# Nanobody substitutions against a Breoghania phosphatase

The target is a protein tyrosine phosphatase family protein from Breoghania sp.

Target sequence, possibly a single domain: MIKDIFNLRMVSSQYWTAGQPSEEQLADVAKEGFDLVLNIAPQDPRYSLEDEERTVKSLGMEYQLIPIDFKAPTLEDYDRVEAALLMAKDKRVFIHCAANYRVTTIFGCFAVNHLGWSQAEWDDFIADVWNISEFPIWVDYKAQLKHHVKELAK

Starting nanobody, numbered sequentially along the chain: QVQLQESGGGLVQAGGSLRLSCAVSGSIFDFYAYDWYRQAPGKQRELVASLILGVLANYADSVKGRFTITRDNAKNTVYLQMNSLKPEDTAVYYCHAEDLNAPGYTPDADYWGQGTQVTVSS

Folding the sequences together gives this model.
Amino acid sequence: MIKDIFNLRMVSSQYWTAGQPSEEQLADVAKEGFDLVLNIAPQDPRYSLEDEERTVKSLGMEYQLIPIDFKAPTLEDYDRVEAALLMAKDKRVFIHCAANYRVTTIFGCFAVNHLGWSQAEWDDFIADVWNISEFPIWVDYKAQLKHHVKELAK
Amino acid sequence: QVQLQESGGGLVQAGGSLRLSCAVSGSIFDFYAYDWYRQAPGKQRELVASLILGVLANYADSVKGRFTITRDNAKNTVYLQMNSLKPEDTAVYYCHAEDLNAPGYTPDADYWGQGTQVTVSS
């Protein structure tokens, strides 16, 4: 069942965010009519599928991997994800990491920059999935992203 | 500084059960990923089970449905419940922990126990 995908958030008809899906759950994502699976977690045997790219492509979807180190996220990581999402602006995108921690922070920033979200909507989106205040690296990264979005708008 | 101490290994007949314990001492680390690995003689060490942030549990295919990883926060202890044991489960089992909040410059970001022997007789 799609609803059982770990930490799934159905942001809109175009974008769903989540933690790591199983192979069976990826088949359900394909059945929903998604075009692109964007994985932003590094490969790690503790959560990664053996060959997610092959699974996704065999189901008729596109696959992109943009690995983002949970301990050292960068503004360049955000820029790569932003570029991928802009290239896919006419596609339905399923974006995931291990637990939706990286994704809620990075996609929320994209949503503020491109989808008309407020800062409060970004904050609420993160808080619905995790308590970011327990992770000093990510508190700092979110502040960097907020500043980065302001610089891009100039 | 974190130290890991395994216990609960031993000799058991096939079909039996054991519960391994990994006592975590030192600083309290609410943000660790906890794993159990095993290594049989002449084989590479393999991941058996993981528990990320206390909520995301994953298992090797060879142990799914038989093994369960859990954490008791009050005792600061991680467990591996092993049911329906088979001779091929015979190995040294290692507890492993990773601090998910450690900056890349911190040298002791992950920790290993010394291992506990599990022997499953036919």

All structures and binding effects described here are computed predictions, with no measurements behind them.

## Around the target's Arg46 and Lys71

What happens when the binder takes Ile52Met, Glu98Ser and Pro103Arg together? The combination is predicted to be harmful, so the starting design stays as the reference. Binder Ile52 in CDR2 only grazes target Arg46 and Tyr47, and Pro103 in CDR3 has no steady partner, but Glu98 forms salt bridges with target Arg46 and Lys71. Serine cannot supply that negative charge, a plausible cause, although the candidate has no reliable pose to inspect.

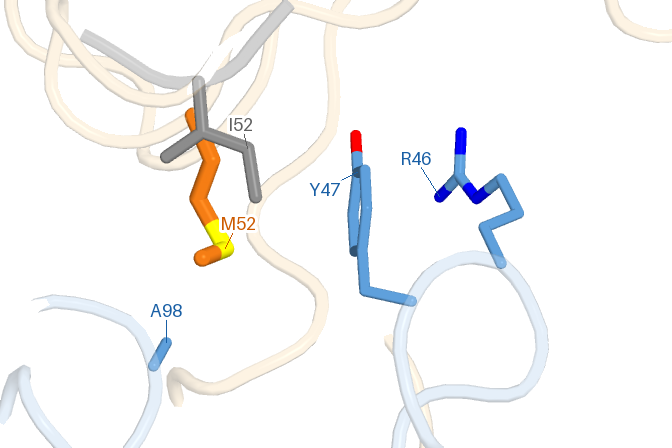
Ile52Met near target Arg46, Tyr47 and Ala98, with the old side chain gray, the new one orange and target residues blue. Throughout, dashed lines are the polar contacts of just the one model drawn; the discussion ignores those that don't recur across predictions.

How does Gly104Ser in CDR3 fare alone? It is predicted to be helpful and enters the reference. Glycine has no lasting contact, whereas serine hydrogen-bonds to target Asp69. A hydroxyl suits a carboxylate partner, and replacing glycine may also steady the loop.

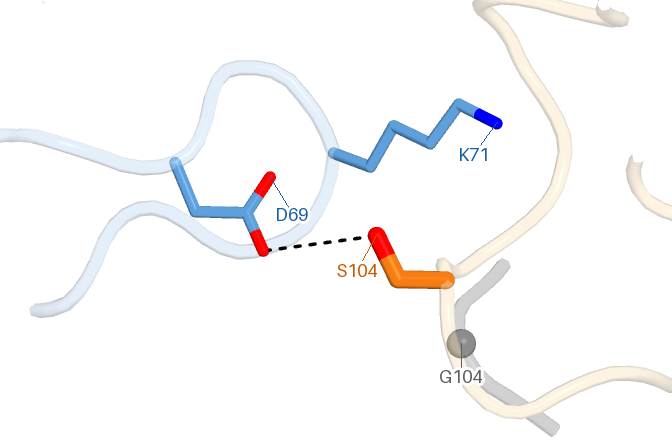
Gly104Ser near target Asp69 and Lys71.

What about Asp35Pro, Leu53Arg and Leu100Gln? These are predicted to be very harmful and are dropped. In the reference, binder Asp35 lies against target Arg46, Leu53 against Tyr101 and Phe135, and Leu100 against Phe70. The candidate cannot be placed with confidence. Removing an acid beside arginine, putting polar groups against aromatic rings, or distorting the backbone with proline could each contribute.

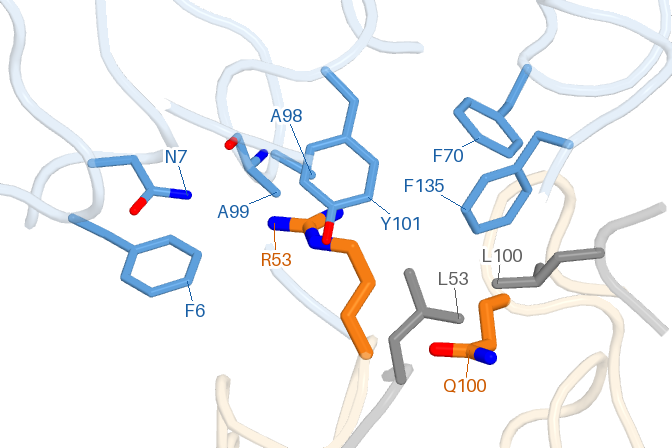
Leu53Arg and Leu100Gln laid onto the earlier pose, near target Phe70, Tyr101 and Phe135.

What follows from Tyr32Phe, Leu100Ala and Ala102Ile? The set is predicted to be helpful and is carried forward. In CDR1, Phe32 meets target Phe70, where tyrosine had no steady contact. In CDR3, position 100 shifts from target Phe70 to Phe135, while position 102 trades a backbone hydrogen bond to target Lys71 for a glancing touch. Binder Leu53 also reaches Phe70, though Leu47 loses target Pro45 and Arg46. The smaller alanine may make room for better packing around Phe70, but no substitution is tested separately.

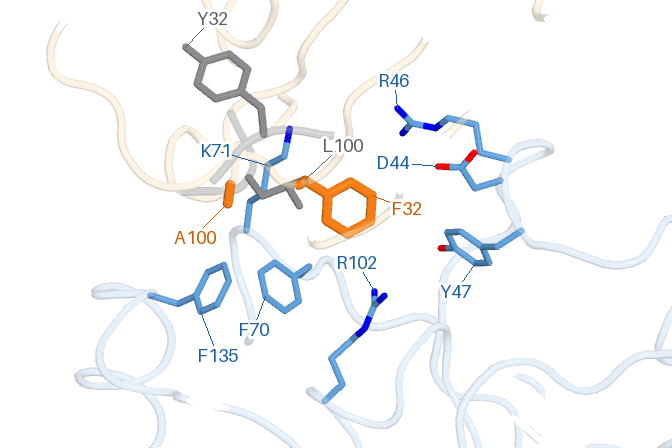
Leu100Ala and Tyr32Phe near target Arg46, Phe70, Lys71 and Phe135.

Where do Leu53Ile and Glu98Tyr lead? The pair is predicted to be strongly harmful, and the reference stands. Binder Leu53 nestles among target Phe70, Tyr101 and Phe135, where isoleucine's different branching may fit poorly. Tyrosine at 98 removes the charge that pairs with target Arg46 and Lys71. No dependable binding arrangement emerges, and either change could be responsible.

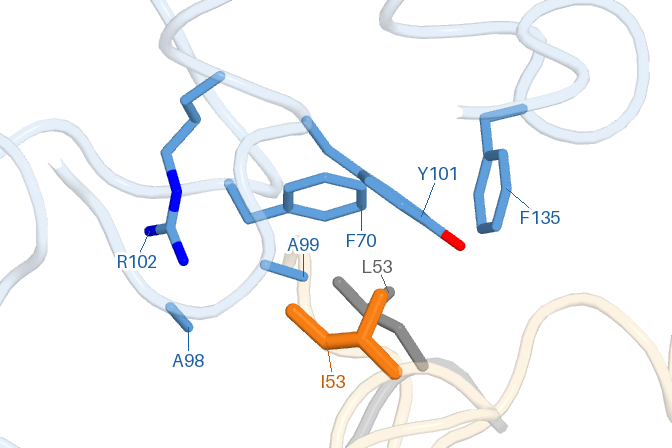
Leu53Ile laid onto the earlier pose, near target Phe70, Tyr101 and Phe135.

## The edges of the interface

How do Asp30Ser, Tyr34Arg and Leu56Tyr compare with the reference? Together they are predicted to be helpful, and all are kept. Binder Asp30 sits near target Glu134, like charge against like. Serine removes that pairing and hydrogen-bonds to the Glu134 backbone while still touching Phe135. In CDR2, Leu56 contacts target Phe6 and Ala98, whereas the broader tyrosine spans Phe6, Gln20 and Tyr47. Position 34 has no steady partner either way. Charge relief and wider packing are both plausible contributors.

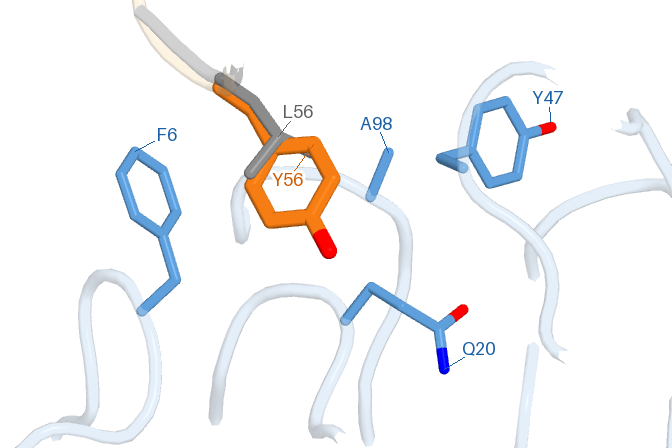
Leu56Tyr near target Phe6, Gln20, Tyr47 and Ala98.

What do Tyr105Pro and Asp110Asn do in CDR3? They are predicted to be harmless but bring no clear gain, so neither is adopted. Neither position holds the target before or after. Nearby, binder Ser104 switches its hydrogen bond from target Asp69 to Lys71, Ile102 gains a backbone bond to Lys71, and Pro103 leaves Ile137. These peripheral contacts appear interchangeable.

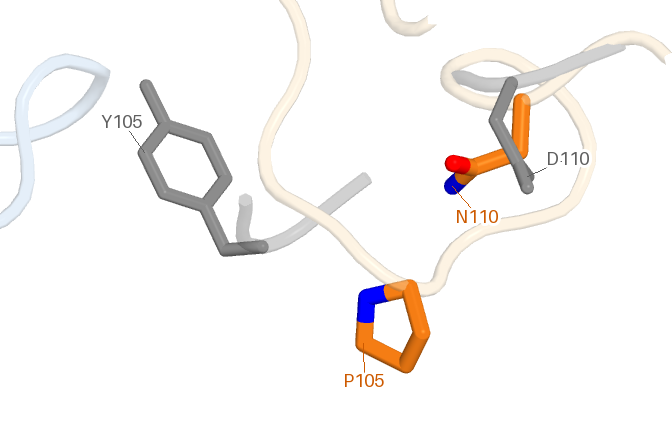
Tyr105Pro and Asp110Asn, with the old binder laid onto the new pose and no target residue close enough to draw.

## Along the target's Glu134 to Ile137

What is the effect of Asn101Phe in CDR3? The prediction is that it is harmful, and asparagine stays. Both side chains rest against target Pro136, so the ring adds hydrophobic bulk without finding another partner. The contacts alone do not explain the loss.

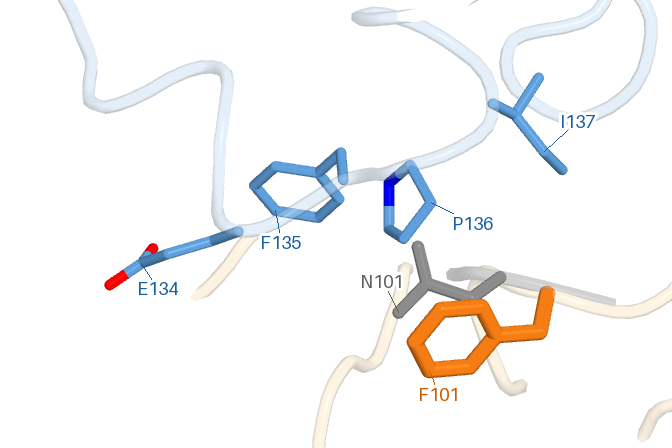
Asn101Phe near target Glu134, Phe135, Pro136 and Ile137.

And Asn101Met at the same position? Methionine is also predicted to be harmful and is set aside. It keeps the contact with target Pro136, while binder Pro103 loses Ile137. Taken with phenylalanine, this suggests that the site does not reward a larger nonpolar side chain, whether rigid or flexible.

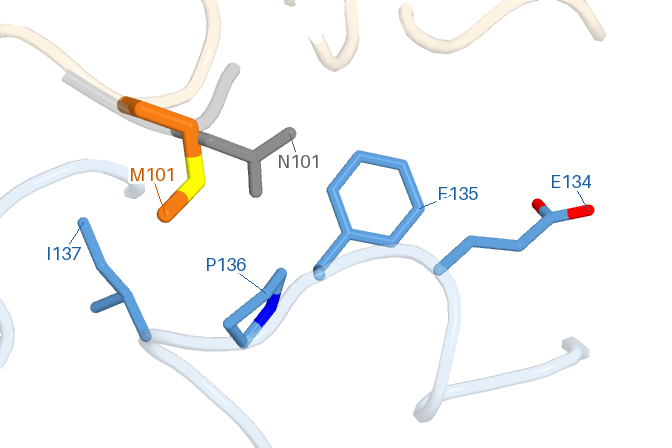
Asn101Met beside target Glu134 through Ile137.

How does a candidate with Ser30Ile and Asp99Met perform? It is predicted to be harmful, leaving the reference unchanged. Ile30 touches target Phe135 and Pro136 but lacks the hydroxyl for serine's bond to the Glu134 backbone. Position 99 merely brushes target Lys71 in both designs. Binder Glu98 also stops packing against Lys71 and comes near the like-charged target Asp44. The missing bond and this possible repulsion may outweigh the added packing.

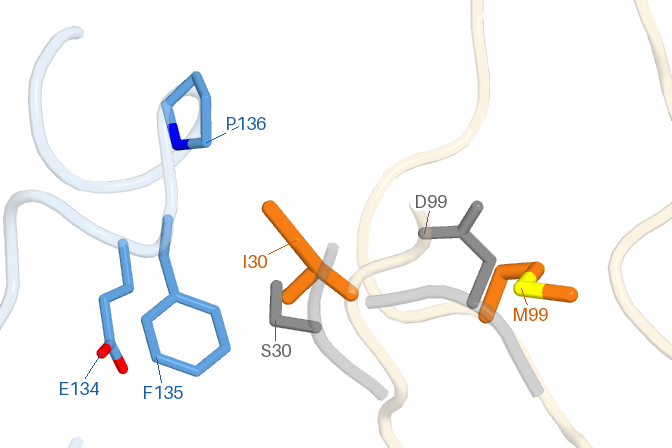
Ser30Ile and Asp99Met, with target Glu134, Phe135 and Pro136.

What comes of Ser50Gln, Asn58Gln and Asn101Ile? They are predicted to be severely harmful and are discarded. In the reference's CDR2, Ser50 lies against target Arg46 and Asn58 hydrogen-bonds to its backbone, while Asn101 in CDR3 touches target Pro136. Longer glutamines might crowd the arginine or misplace that bond, and isoleucine again makes position 101 nonpolar. The modelling settles on no clear pose, so these remain inferences.

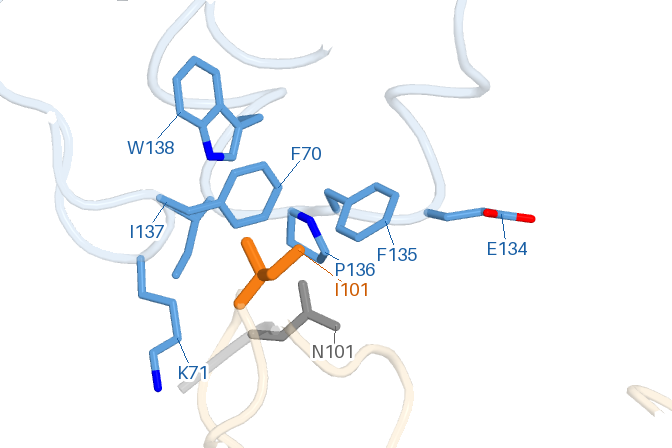
Asn101Ile laid onto the earlier pose, near target Phe70, Lys71 and Glu134 through Trp138.

## The aromatic patch and the loops around it

What if the binder carries Phe32Leu, Leu53Thr and Pro103Leu? This candidate's changes are predicted to be very harmful, and none is retained. Binder Phe32 contacts target Arg46 and Phe70, Leu53 contacts Phe70, Tyr101 and Phe135, and Pro103 contacts Ile137. Losing a ring and shortening leucine could weaken the packing around Phe70 from both positions, but the candidate's placement is too uncertain to tell.

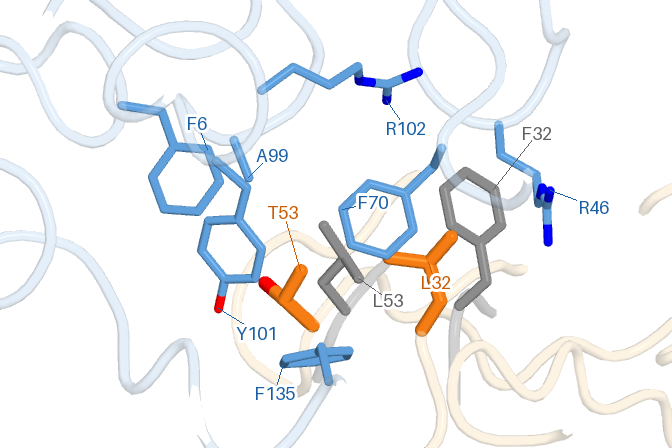
Leu53Thr and Phe32Leu near target Arg46, Phe70, Tyr101 and Phe135.

What does Leu53Gln do by itself? Glutamine is predicted to be harmful, so leucine remains. It still reaches target Phe70 and Tyr101 but loses Phe135, and binder Ala33 loses target Arg46. This isolated change suggests that a polar amide suits the aromatic patch less well than leucine's hydrocarbon tip.

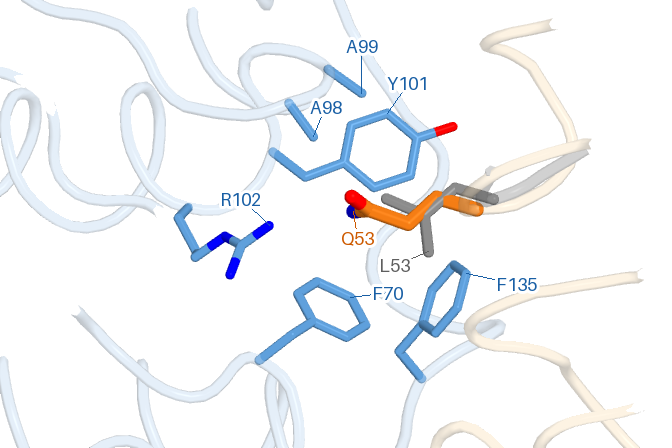
Leu53Gln near target Phe70, Tyr101 and Phe135.

How do Phe29Ser in CDR1 and Thr106His in CDR3 affect the design? They are predicted to be helpful, and the candidate becomes the reference. Neither position steadily touches the target, before or after. Binder Ile102 gains a backbone hydrogen bond to target Lys71, while Asn101, Pro103 and Ser104 give up their hold on target Pro136, Ile137 and Asp69, respectively. The contacts do not clearly account for the gain, which may come from loop shape.

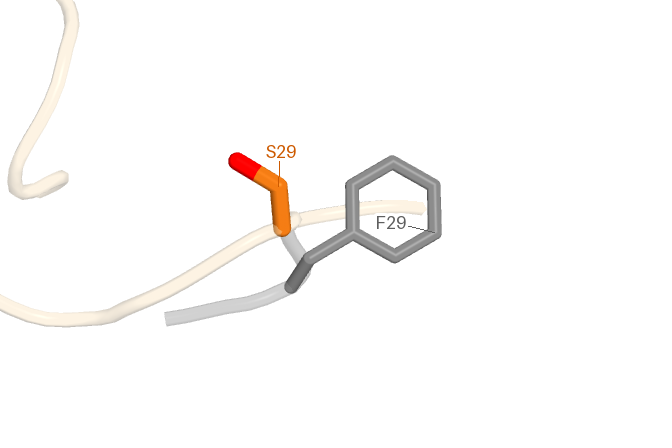
Phe29Ser, with no target residue close enough to draw.

What results from pairing Leu53Trp with Asn101Phe? The pair is predicted to be highly harmful and is not kept. Trp53 retains leucine's partners and adds target Ala99, and Phe101 presses against target Phe135, Pro136 and Ile137, which asparagine only skims. However, binder Phe32 loses target Phe70, and Ile52 loses target Tyr47. The large rings may displace useful packing. Since Asn101Phe alone was unfavorable earlier, tryptophan cannot take all the blame.

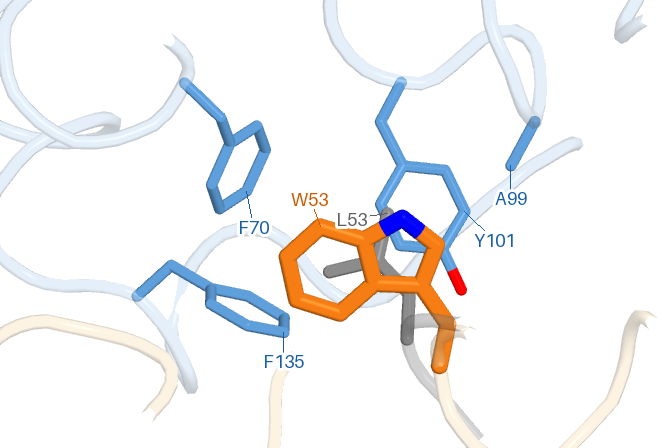
Leu53Trp near target Phe70, Ala99, Tyr101 and Phe135.

What about Phe32Pro, Leu53Ile and Asn101Asp? A very harmful effect is predicted, and the reference holds. Proline removes the ring lying against target Arg46 and Phe70, isoleucine reshapes the side chain in the aromatic patch, and aspartate adds charge where asparagine skims target Phe135 through Ile137. With no convincing pose, their effects cannot be separated.

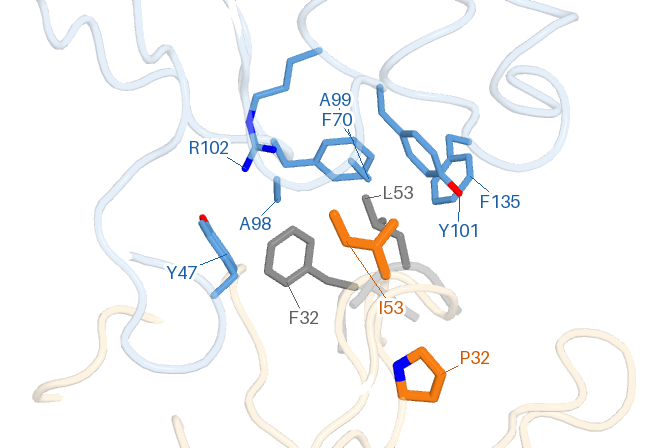
Leu53Ile and Phe32Pro near target Tyr47, Phe70, Tyr101 and Phe135.

How does the binder respond to Ser30Tyr, Ala33Lys and Ser50Gln? These substitutions are predicted to be strongly harmful and are left out. Binder Ser30 bonds to the backbone of target Glu134 and touches Phe135, while Ala33 and Ser50 flank target Arg46. All the replacements are larger, and lysine would bring positive charge beside arginine. Crowding and repulsion are plausible, though the complex cannot be modelled reliably.

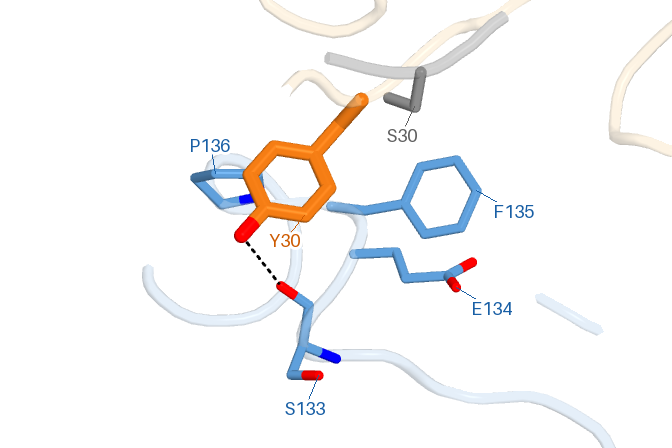
Ser30Tyr near target Ser133, Glu134, Phe135 and Pro136.

## The whole interface

The best design carries Phe29Ser, Asp30Ser, Tyr32Phe, Tyr34Arg, Leu56Tyr, Leu100Ala, Ala102Ile, Gly104Ser and Thr106His. It is predicted to be a large improvement on the start, with a confidently modelled interface.

Final sequence: QVQLQESGGGLVQAGGSLRLSCAVSGSISSFFARDWYRQAPGKQRELVASLILGVYANYADSVKGRFTITRDNAKNTVYLQMNSLKPEDTAVYYCHAEDANIPSYHPDADYWGQGTQVTVSS

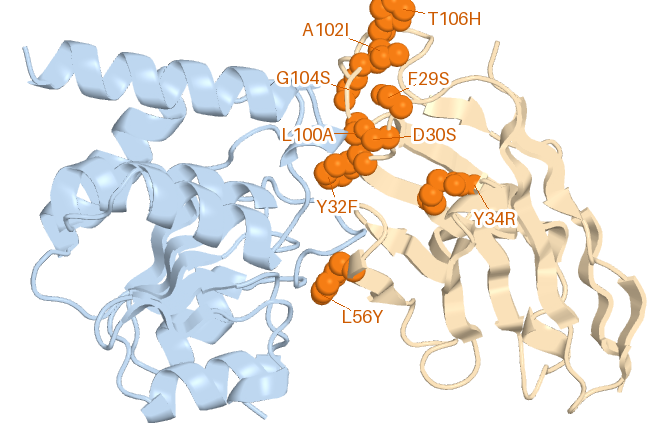
The final complex, with the target pale blue, the binder pale orange and side chains that differ from the start as orange spheres.

The predictions favor a binder that surrounds target Arg46 with acids at 35 and 98, small side chains at 33 and 50, and Asn58 bonded to the arginine's backbone. Binder Glu98 also pairs with target Lys71, which the backbone at binder positions 99 and 102 helps hold. Evidence for these preferences comes from contacts and combined substitutions.

Against target Phe70, Tyr101 and Phe135, they favor the medium-sized, nonpolar Leu53, supported by Phe32 and a small Ala100. Every candidate replacing Leu53 fares worse, though only glutamine is tested alone. The preferred design also has an aromatic side chain at 56, across target Phe6, Gln20 and Tyr47, and a small, neutral hydrogen-bond donor at 30, beside target Glu134.

The predictions argue against large nonpolar residues at binder position 101 and, less directly, against removing the acids, crowding target Arg46 or placing negative charge near target Glu134.